# Interface chemistry of a helical minibinder against a DUF4911 protein

A binder at this site had to cover a chemically mixed surface, where aliphatic and aromatic side chains lay among charged groups and both chain termini. Burying the nonpolar groups without stranding the charges was the central problem. The target was a DUF4911 domain-containing protein from Fusobacteriota, possibly a single domain of it, and the binder was a 74-residue miniprotein. All structures and binding effects here were computed and would need experiments to confirm them.

Target sequence: MNSLEFYIKTDKKNIDFINKTIEAYEGMGIVRTLDPKNGLIKIITLDYYEDDIRNILNGLYKYDVELEIIDERNWEGEL

Starting binder: GKSPLEIAREYYDEITTKFPGEKNVREFAQRVLEAAARLEALGPSESDSYLSLKQSVQDEILVLRMKLRVLRAQ

Modelled complex:
């Protein structure tokens, strides 16, 4: 069971909604804001949840939240 | 509240006791435990190195908790 991170670009106005959406799926992912001015965030999750996270993010279009997954990486911790 | 080191030790002990076959998770938990120990040894400060390590340890503990929740549910 490996850790993953998704790098996401979105409009800065959407950051709070994305944070709250992922938080509502308690224990599935952690959202970190990388650059608030430019709408750059990442989601740290598990490969176990990869498809669930993709499905949640794809569903956000219905709420007029546009985003782009610009990269996906294995996450080994910040060190 | 519990310190990062106390939390990391509890998670490590649970993984090693209840999920001994989970080598990948155990190795990650050991790295988290070691990082939490380094954070404790530094002691609180406003230095960039301390704040960076503190944030990293906090994130690693959250990810470790996520992994442990998956293991418990199986």
């Amino acid at each position: 069971m490996n850790s993953l991170e998704f790098y996401i670009k979105t409009d800065k106005k959407n950051i709070d909604f994305i944070n709250k959406t992922i938080e509502a799926y308690e224990g599935m992912g952690i959202v970190r804001t990388l650059d608030p001015k430019n709408g750059l965030i990442k989601i740290i999750t598990l490969d176990y949840y990869e498809d669930d996270i993709r499905n949640i993010l794809n569903g956000l279009y219905k709420y007029d939240v546009e985003l782009e997954i610009i990269d996906e990486r294995n996450w080994e911790g910040e060190l | 509240g519990k310190s990062p080191l106390e939390i990391a030790r509890e998670y490590y002990d649970e993984i090693t006791t209840k999920f001994p076959g989970e080598k990948n998770v155990r190795e990650f938990a050991q790295r988290v435990l070691e990082a939490a120990a380094r954070l404790e040894a530094l002691g609180p400060s406003e230095s960039d190195s301390y704040l960076s390590l503190k944030q990293s340890v906090q994130d690693e503990i959250l990810v470790l908790r996520m992994k442990l929740r998956v293991l418990r549910a199986q």

The binder met the target through helices 2 and 3. Each candidate carried one or more swaps in the binder and was compared with the current lead, initially the starting design.

## Helix 3 and the margins of the site

E60D/K67A/V70A lowered predicted affinity sharply. All three swaps shortened side chains on helix 3. Asp60 no longer reached target Gly77. Ala67 kept target Leu46 but gave up the packing on Met1 and the hydrogen bonds to its backbone and to Ser3. Ala70 still touched target Met1 and Tyr48 but lost Tyr49. Thinner coverage probably explained the result, although no swap could be blamed individually.

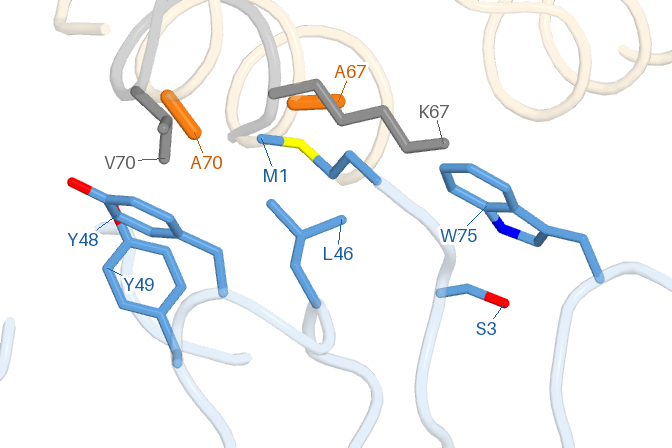
K67A and V70A near target Met1, Ser3, Leu46, Tyr48 and Tyr49, with old side chains gray, new ones orange and target residues blue. Here and below, any dashes link polar atoms that lie close in one sampled model; the discussion ignores those that don't recur across predictions.

Q55Y was predicted to be tolerated, with essentially no change, and was not retained. Gln55 on helix 3 had only grazed target Arg32, and the tyrosine found no lasting partner, which suggested a peripheral position.

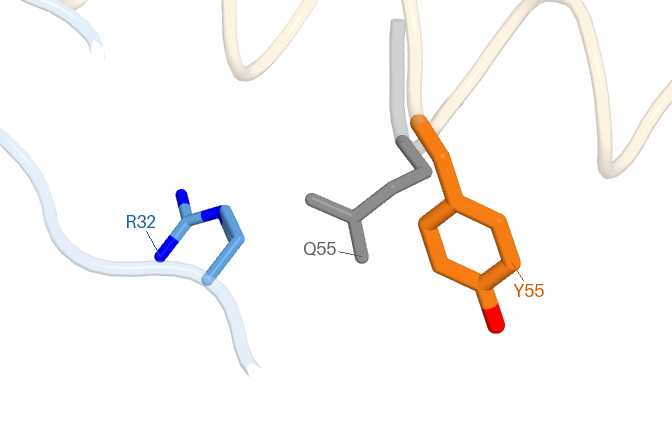
Q55Y beside target Arg32.

A35M/R69E came out behind in the prediction. Met35 on helix 2 rested against target Leu79, as alanine had. On helix 3, Arg69 had lain against target Glu26, whereas Glu69 made no persistent contact, plausibly because it brought a like charge to that acidic spot. Packing also shifted elsewhere, with binder Phe28 moving from target Trp75 to Gly77.

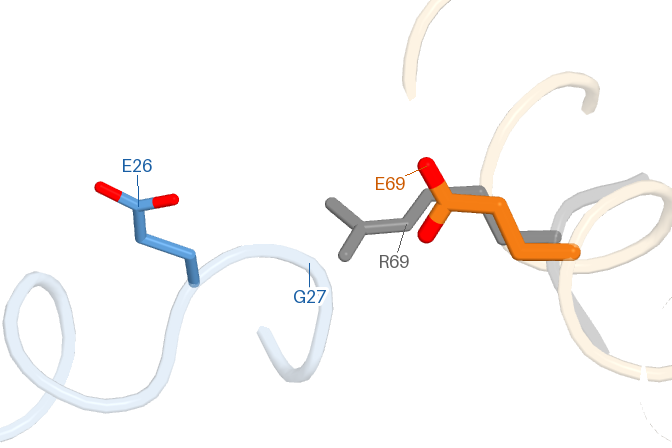
R69E near target Glu26 and Gly27.

The calculation strongly disfavored D59F/R69Y and gave no reliable binding mode. Binder Asp59 had formed a salt bridge with target Arg32, while also sitting near the like-charged Glu78. Aromatic rings at 59 and 69 removed charges complementary to target Arg32 and Glu26, a possible cause of the loss.

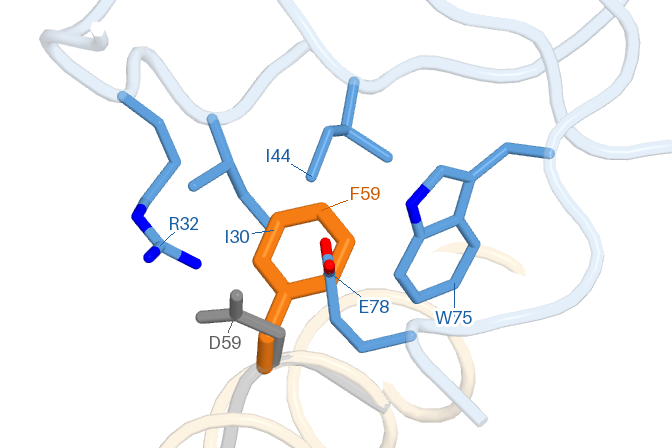
D59F laid onto the earlier design's pose, near target Arg32, Ile44, Trp75 and Glu78.

## The target's sheet and N-terminal patch

With V25I/V63I/K67E, predicted affinity fell steeply, and the binder could not be placed with confidence. In the current lead, Val25 on helix 2 brushed target Met1, Val63 lay against target Trp75, and Lys67 hydrogen-bonded to the target's N-terminal segment. A carboxylate at 67 may have been costly to bury beside target Leu46, but the added bulk at 25 and 63 could also have contributed.

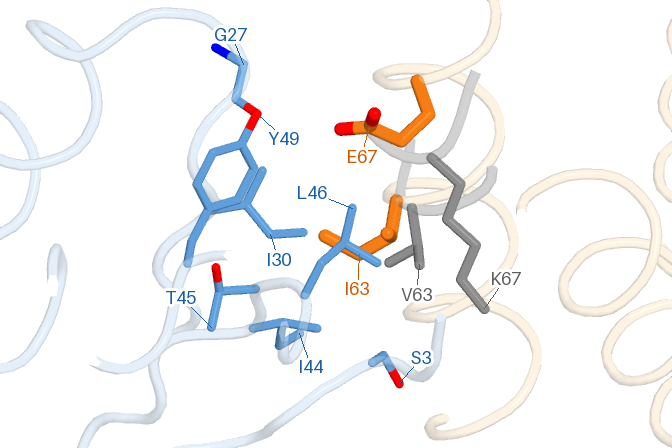
V63I and K67E near target Ser3, Ile30, Ile44 and Leu46.

V70A/L71R was predicted to be severely damaging, leaving the arrangement of the complex uncertain. Near the end of helix 3, Val70 had covered target Met1, Tyr48 and Tyr49, and Leu71 had also lain on Met1. Shrinking one side chain and charging the other presumably undermined this hydrophobic cluster.

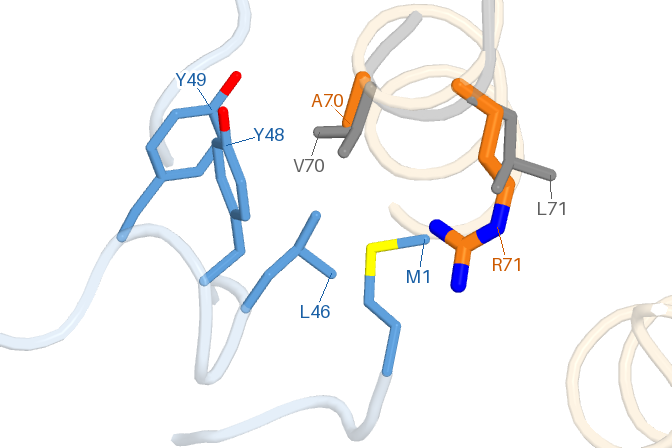
V70A and L71R laid onto the earlier design's pose, near target Met1, Tyr48 and Tyr49.

V25I/D59R/L62F also fell far behind in the prediction, with no dependable model of the complex. Arg59 would have placed a positive charge opposite target Arg32, where a salt bridge had been. Phe62 put a bulky ring where leucine had fitted against target Ile30. Neither effect could be separated from the other or from V25I.

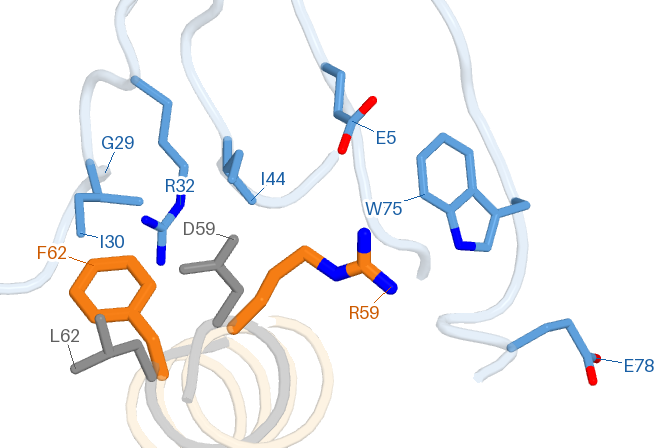
D59R and L62F near target Ile30, Arg32 and Ile44.

E60D/L62I/V70E was expected to reduce affinity greatly and yielded no trustworthy orientation. The original residues had contacted target Gly77, Ile30 and the Met1/Tyr48/Tyr49 patch, respectively. Glu70 was a plausible culprit, because a charged group would have to shed water to enter that largely nonpolar patch.

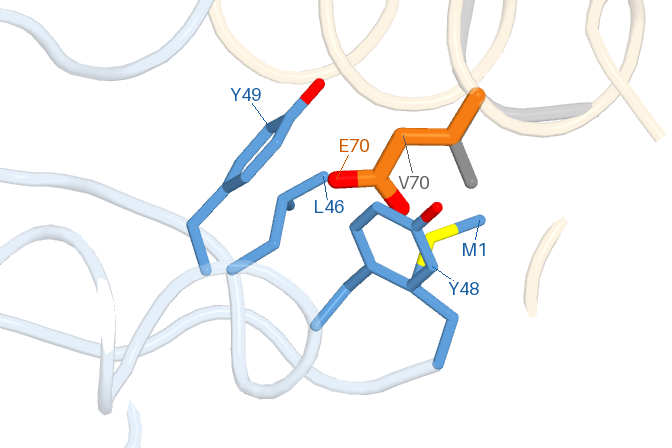
V70E laid onto the earlier design's pose, near target Met1, Leu46, Tyr48 and Tyr49.

Predicted affinity fell with Q55A/V63I. Ala55 gave up only a marginal contact with target Arg32. Ile63, in the middle of helix 3, packed against target Ile44 instead of Trp75, while binder Phe28 lost Trp75 and binder Glu60 lost Gly77. The extra carbon at 63 may have disturbed the fit against the target's C-terminal loop.

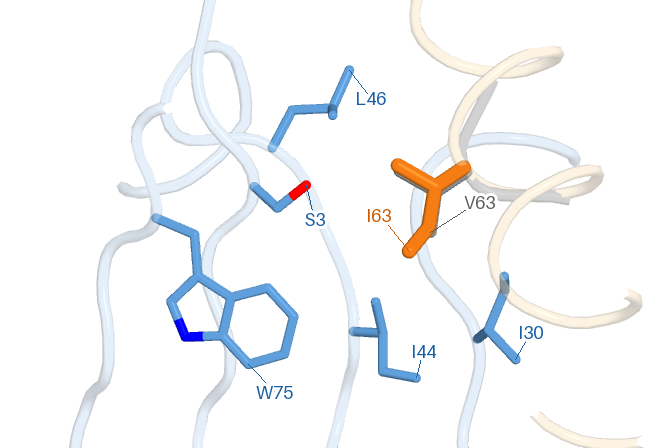
V63I near target Ile30, Ile44, Leu46 and Trp75.

D59Q/E60D/V63Y was heavily disfavored by the calculation, which did not settle on a credible complex. Gln59 lacked the charge for a salt bridge with target Arg32, and Asp60 shortened the side chain that had reached target Gly77. Tyr63 probably needed more room than valine had occupied beside target Trp75.

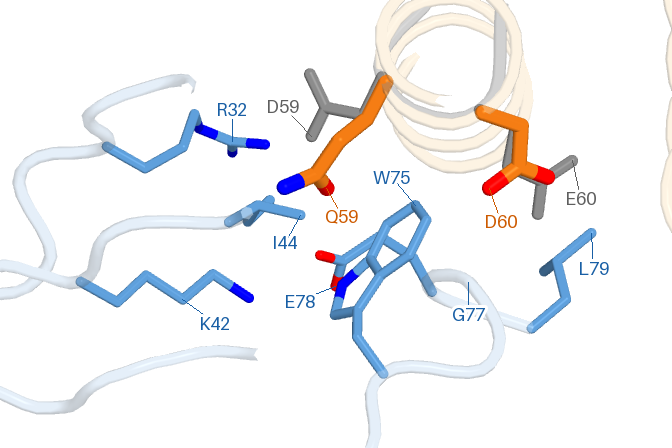
D59Q and E60D laid onto the earlier design's pose, near target Arg32, Trp75, Gly77 and Glu78.

## Along the C-terminal half of helix 3

L71Y was expected to reduce affinity. Tyrosine packed on target Met1 just as leucine had, so the contacts did not explain the decline. An aliphatic side chain may simply have fitted the flexible methionine better.

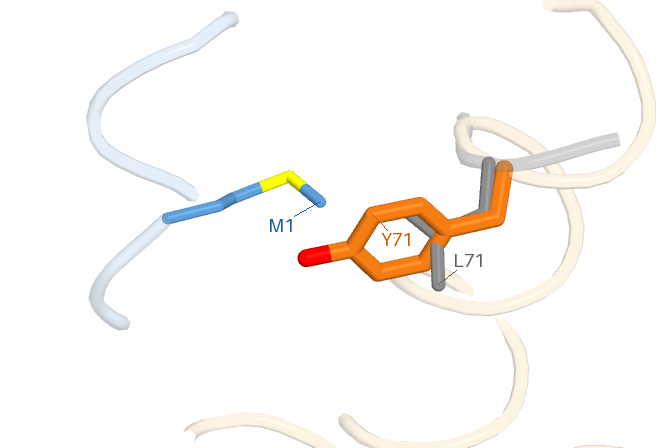
L71Y beside target Met1.

K54L/L62I came out ahead in the prediction and became the current lead. Position 54 had no stable contact with the target before or after, and Ile62 preserved the packing on target Ile30. Binder Met66 lost Ile30, and binder Lys67 lost its hydrogen bond to the target Met1 backbone. An unfavorable approach of binder Asp59 to target Glu78 disappeared, but it had also done so in poorer candidates, leaving the gain without a clear explanation.

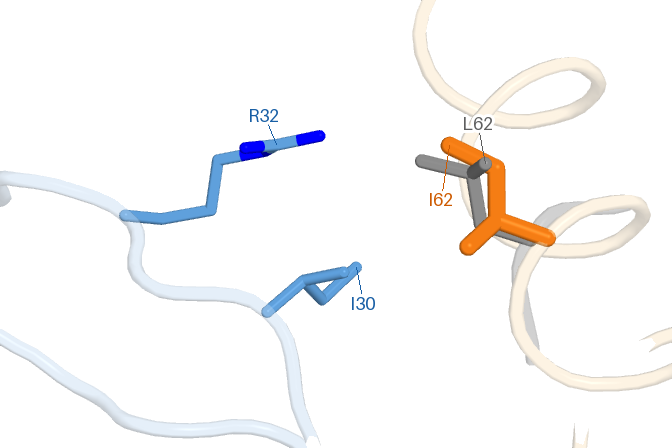
L62I near target Ile30 and Arg32.

Predicted affinity rose with K67M, which was carried forward. Lysine had packed on target Met1 and Leu46 and hydrogen-bonded to Ser3. Methionine gave up that bond but lay against all three residues and Asn2. It probably supplied similar reach without the cost of burying a charge. The gain came even though binder Asn24 lost its hydrogen bond to target Asn2, and binder Arg31 traded its salt bridge with target Glu76 for packing on Trp75.

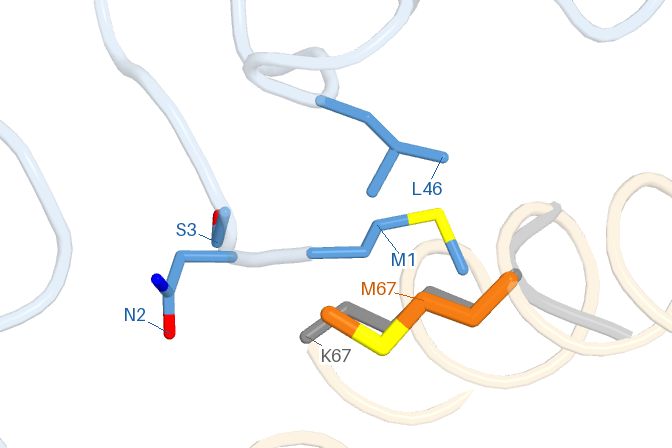
K67M among target Met1, Asn2, Ser3 and Leu46.

A73R was neutral in the prediction and was not adopted. Alanine at the tip of helix 3 had been clear of the target, and arginine only skimmed target Tyr49, apparently too lightly to matter.

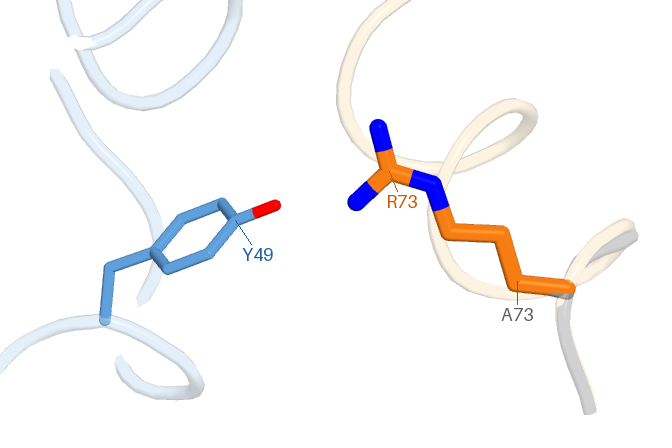
A73R near target Tyr49.

## Helix 2 and the target's C-terminal loop

V32S/L42A/E60M was predicted to be advantageous and became the current lead. On helix 2, Ser32 dropped a faint contact with target Leu79, and position 42 remained out of contact. Glu60, which by then lay on target Leu79, gave way to a methionine packed against Trp75 and Gly77. Binder Asp59 also gained contact with Trp75, while binder Arg31 left that ring, restored its salt bridge with target Glu76 and hydrogen-bonded to the Glu76 backbone. A nonpolar side chain plausibly suited this acidic, tryptophan-bearing loop better than a carboxylate, though E60M was not tested alone.

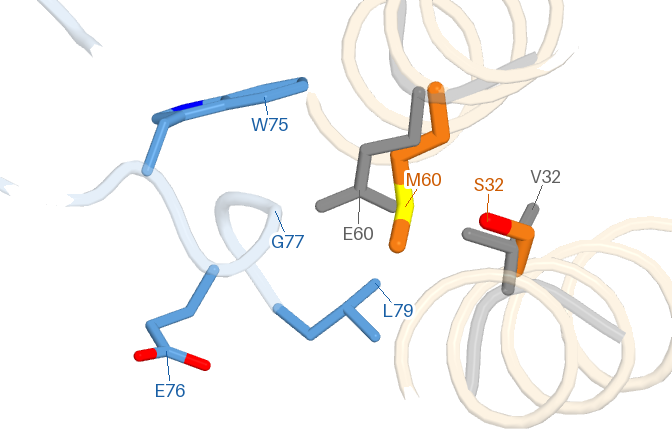
E60M and V32S near target Trp75, Glu76, Gly77 and Leu79.

The calculation disfavored R31K/L71A. Lys31 on helix 2 kept the salt bridge with target Glu76 but not the backbone hydrogen bond, which arginine's broad guanidinium group had supplied at the same time. Ala71 scarcely reached target Met1. Either loss could have mattered.

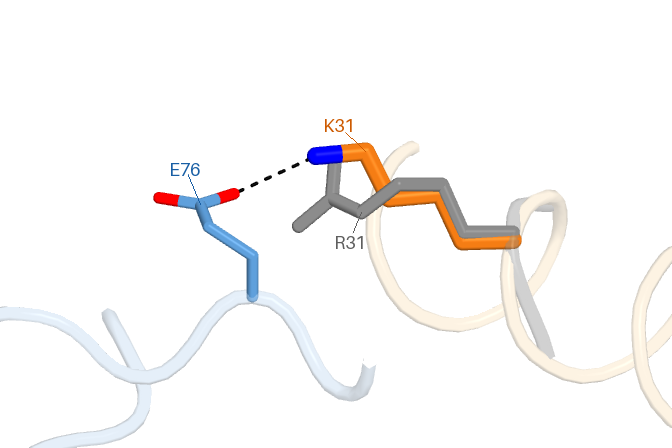
R31K beside target Glu76.

E22A/F28W caused a large drop in predicted affinity. Glu22, in a binder loop, had only grazed target Met1, and alanine lost that contact. Trp28 on helix 2 kept target Trp75 and added Ser3, but binder Met67 lost Ser3 and binder Val25 lost target Met1. The larger ring may have crowded its neighbors, although a role for E22A could not be excluded.

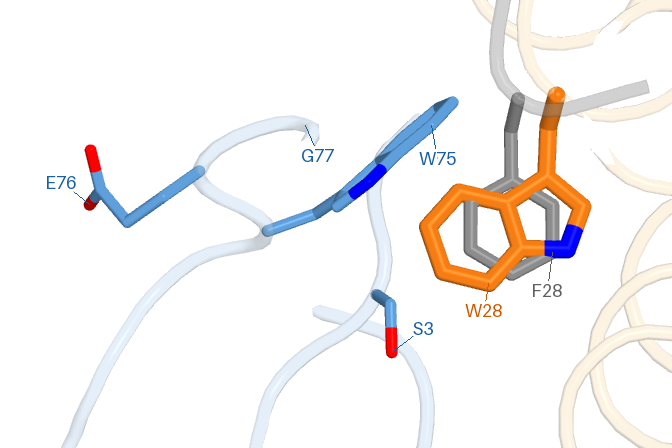
F28W near target Ser3, Trp75, Glu76 and Gly77.

## The complete interface

The best design carried V32S/L42A/K54L/E60M/L62I/K67M. It came out far ahead of the starting binder in the prediction, with a confidently modelled interface.

Final binder: GKSPLEIAREYYDEITTKFPGEKNVREFAQRSLEAAARLEAAGPSESDSYLSLLQSVQDMIIVLRMMLRVLRAQ

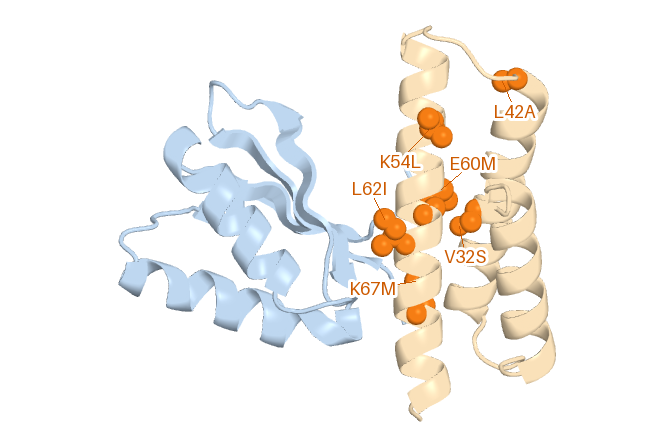
The final complex, with the target pale blue, the binder pale orange and side chains that differ from the start shown as orange spheres.

The predictions favored a nonpolar stripe along binder helix 3. Ile62 covered target Ile30, and Met66 lay across target Gly27, Met28, Thr45 and Leu46. Methionine at 67, the only advantageous swap tested alone, spanned the target's N terminus and Leu46. Val70 and Leu71 enclosed target Met1, with Val70 also meeting Tyr48 and Tyr49. Target Trp75 was best served by binder Phe28, a compact Val63 and a long, uncharged Met60.

Beside this stripe, the calculations favored complementary charges: binder Asp59 opposite target Arg32, and binder Arg31 engaging both the side chain and backbone of target Glu76. Extra bulk at binder positions 55 and 73 offered no predicted benefit.

The predictions argued against enlarging binder residues 28 or 63, placing a ring at 62 or 71, shortening 60, 67, 70 or 71, introducing charge at 70 or 71 or an acid at 67, and removing the charges at 59 and 69. Apart from L71Y, these cautions came from combined swaps and were therefore less certain for any single position.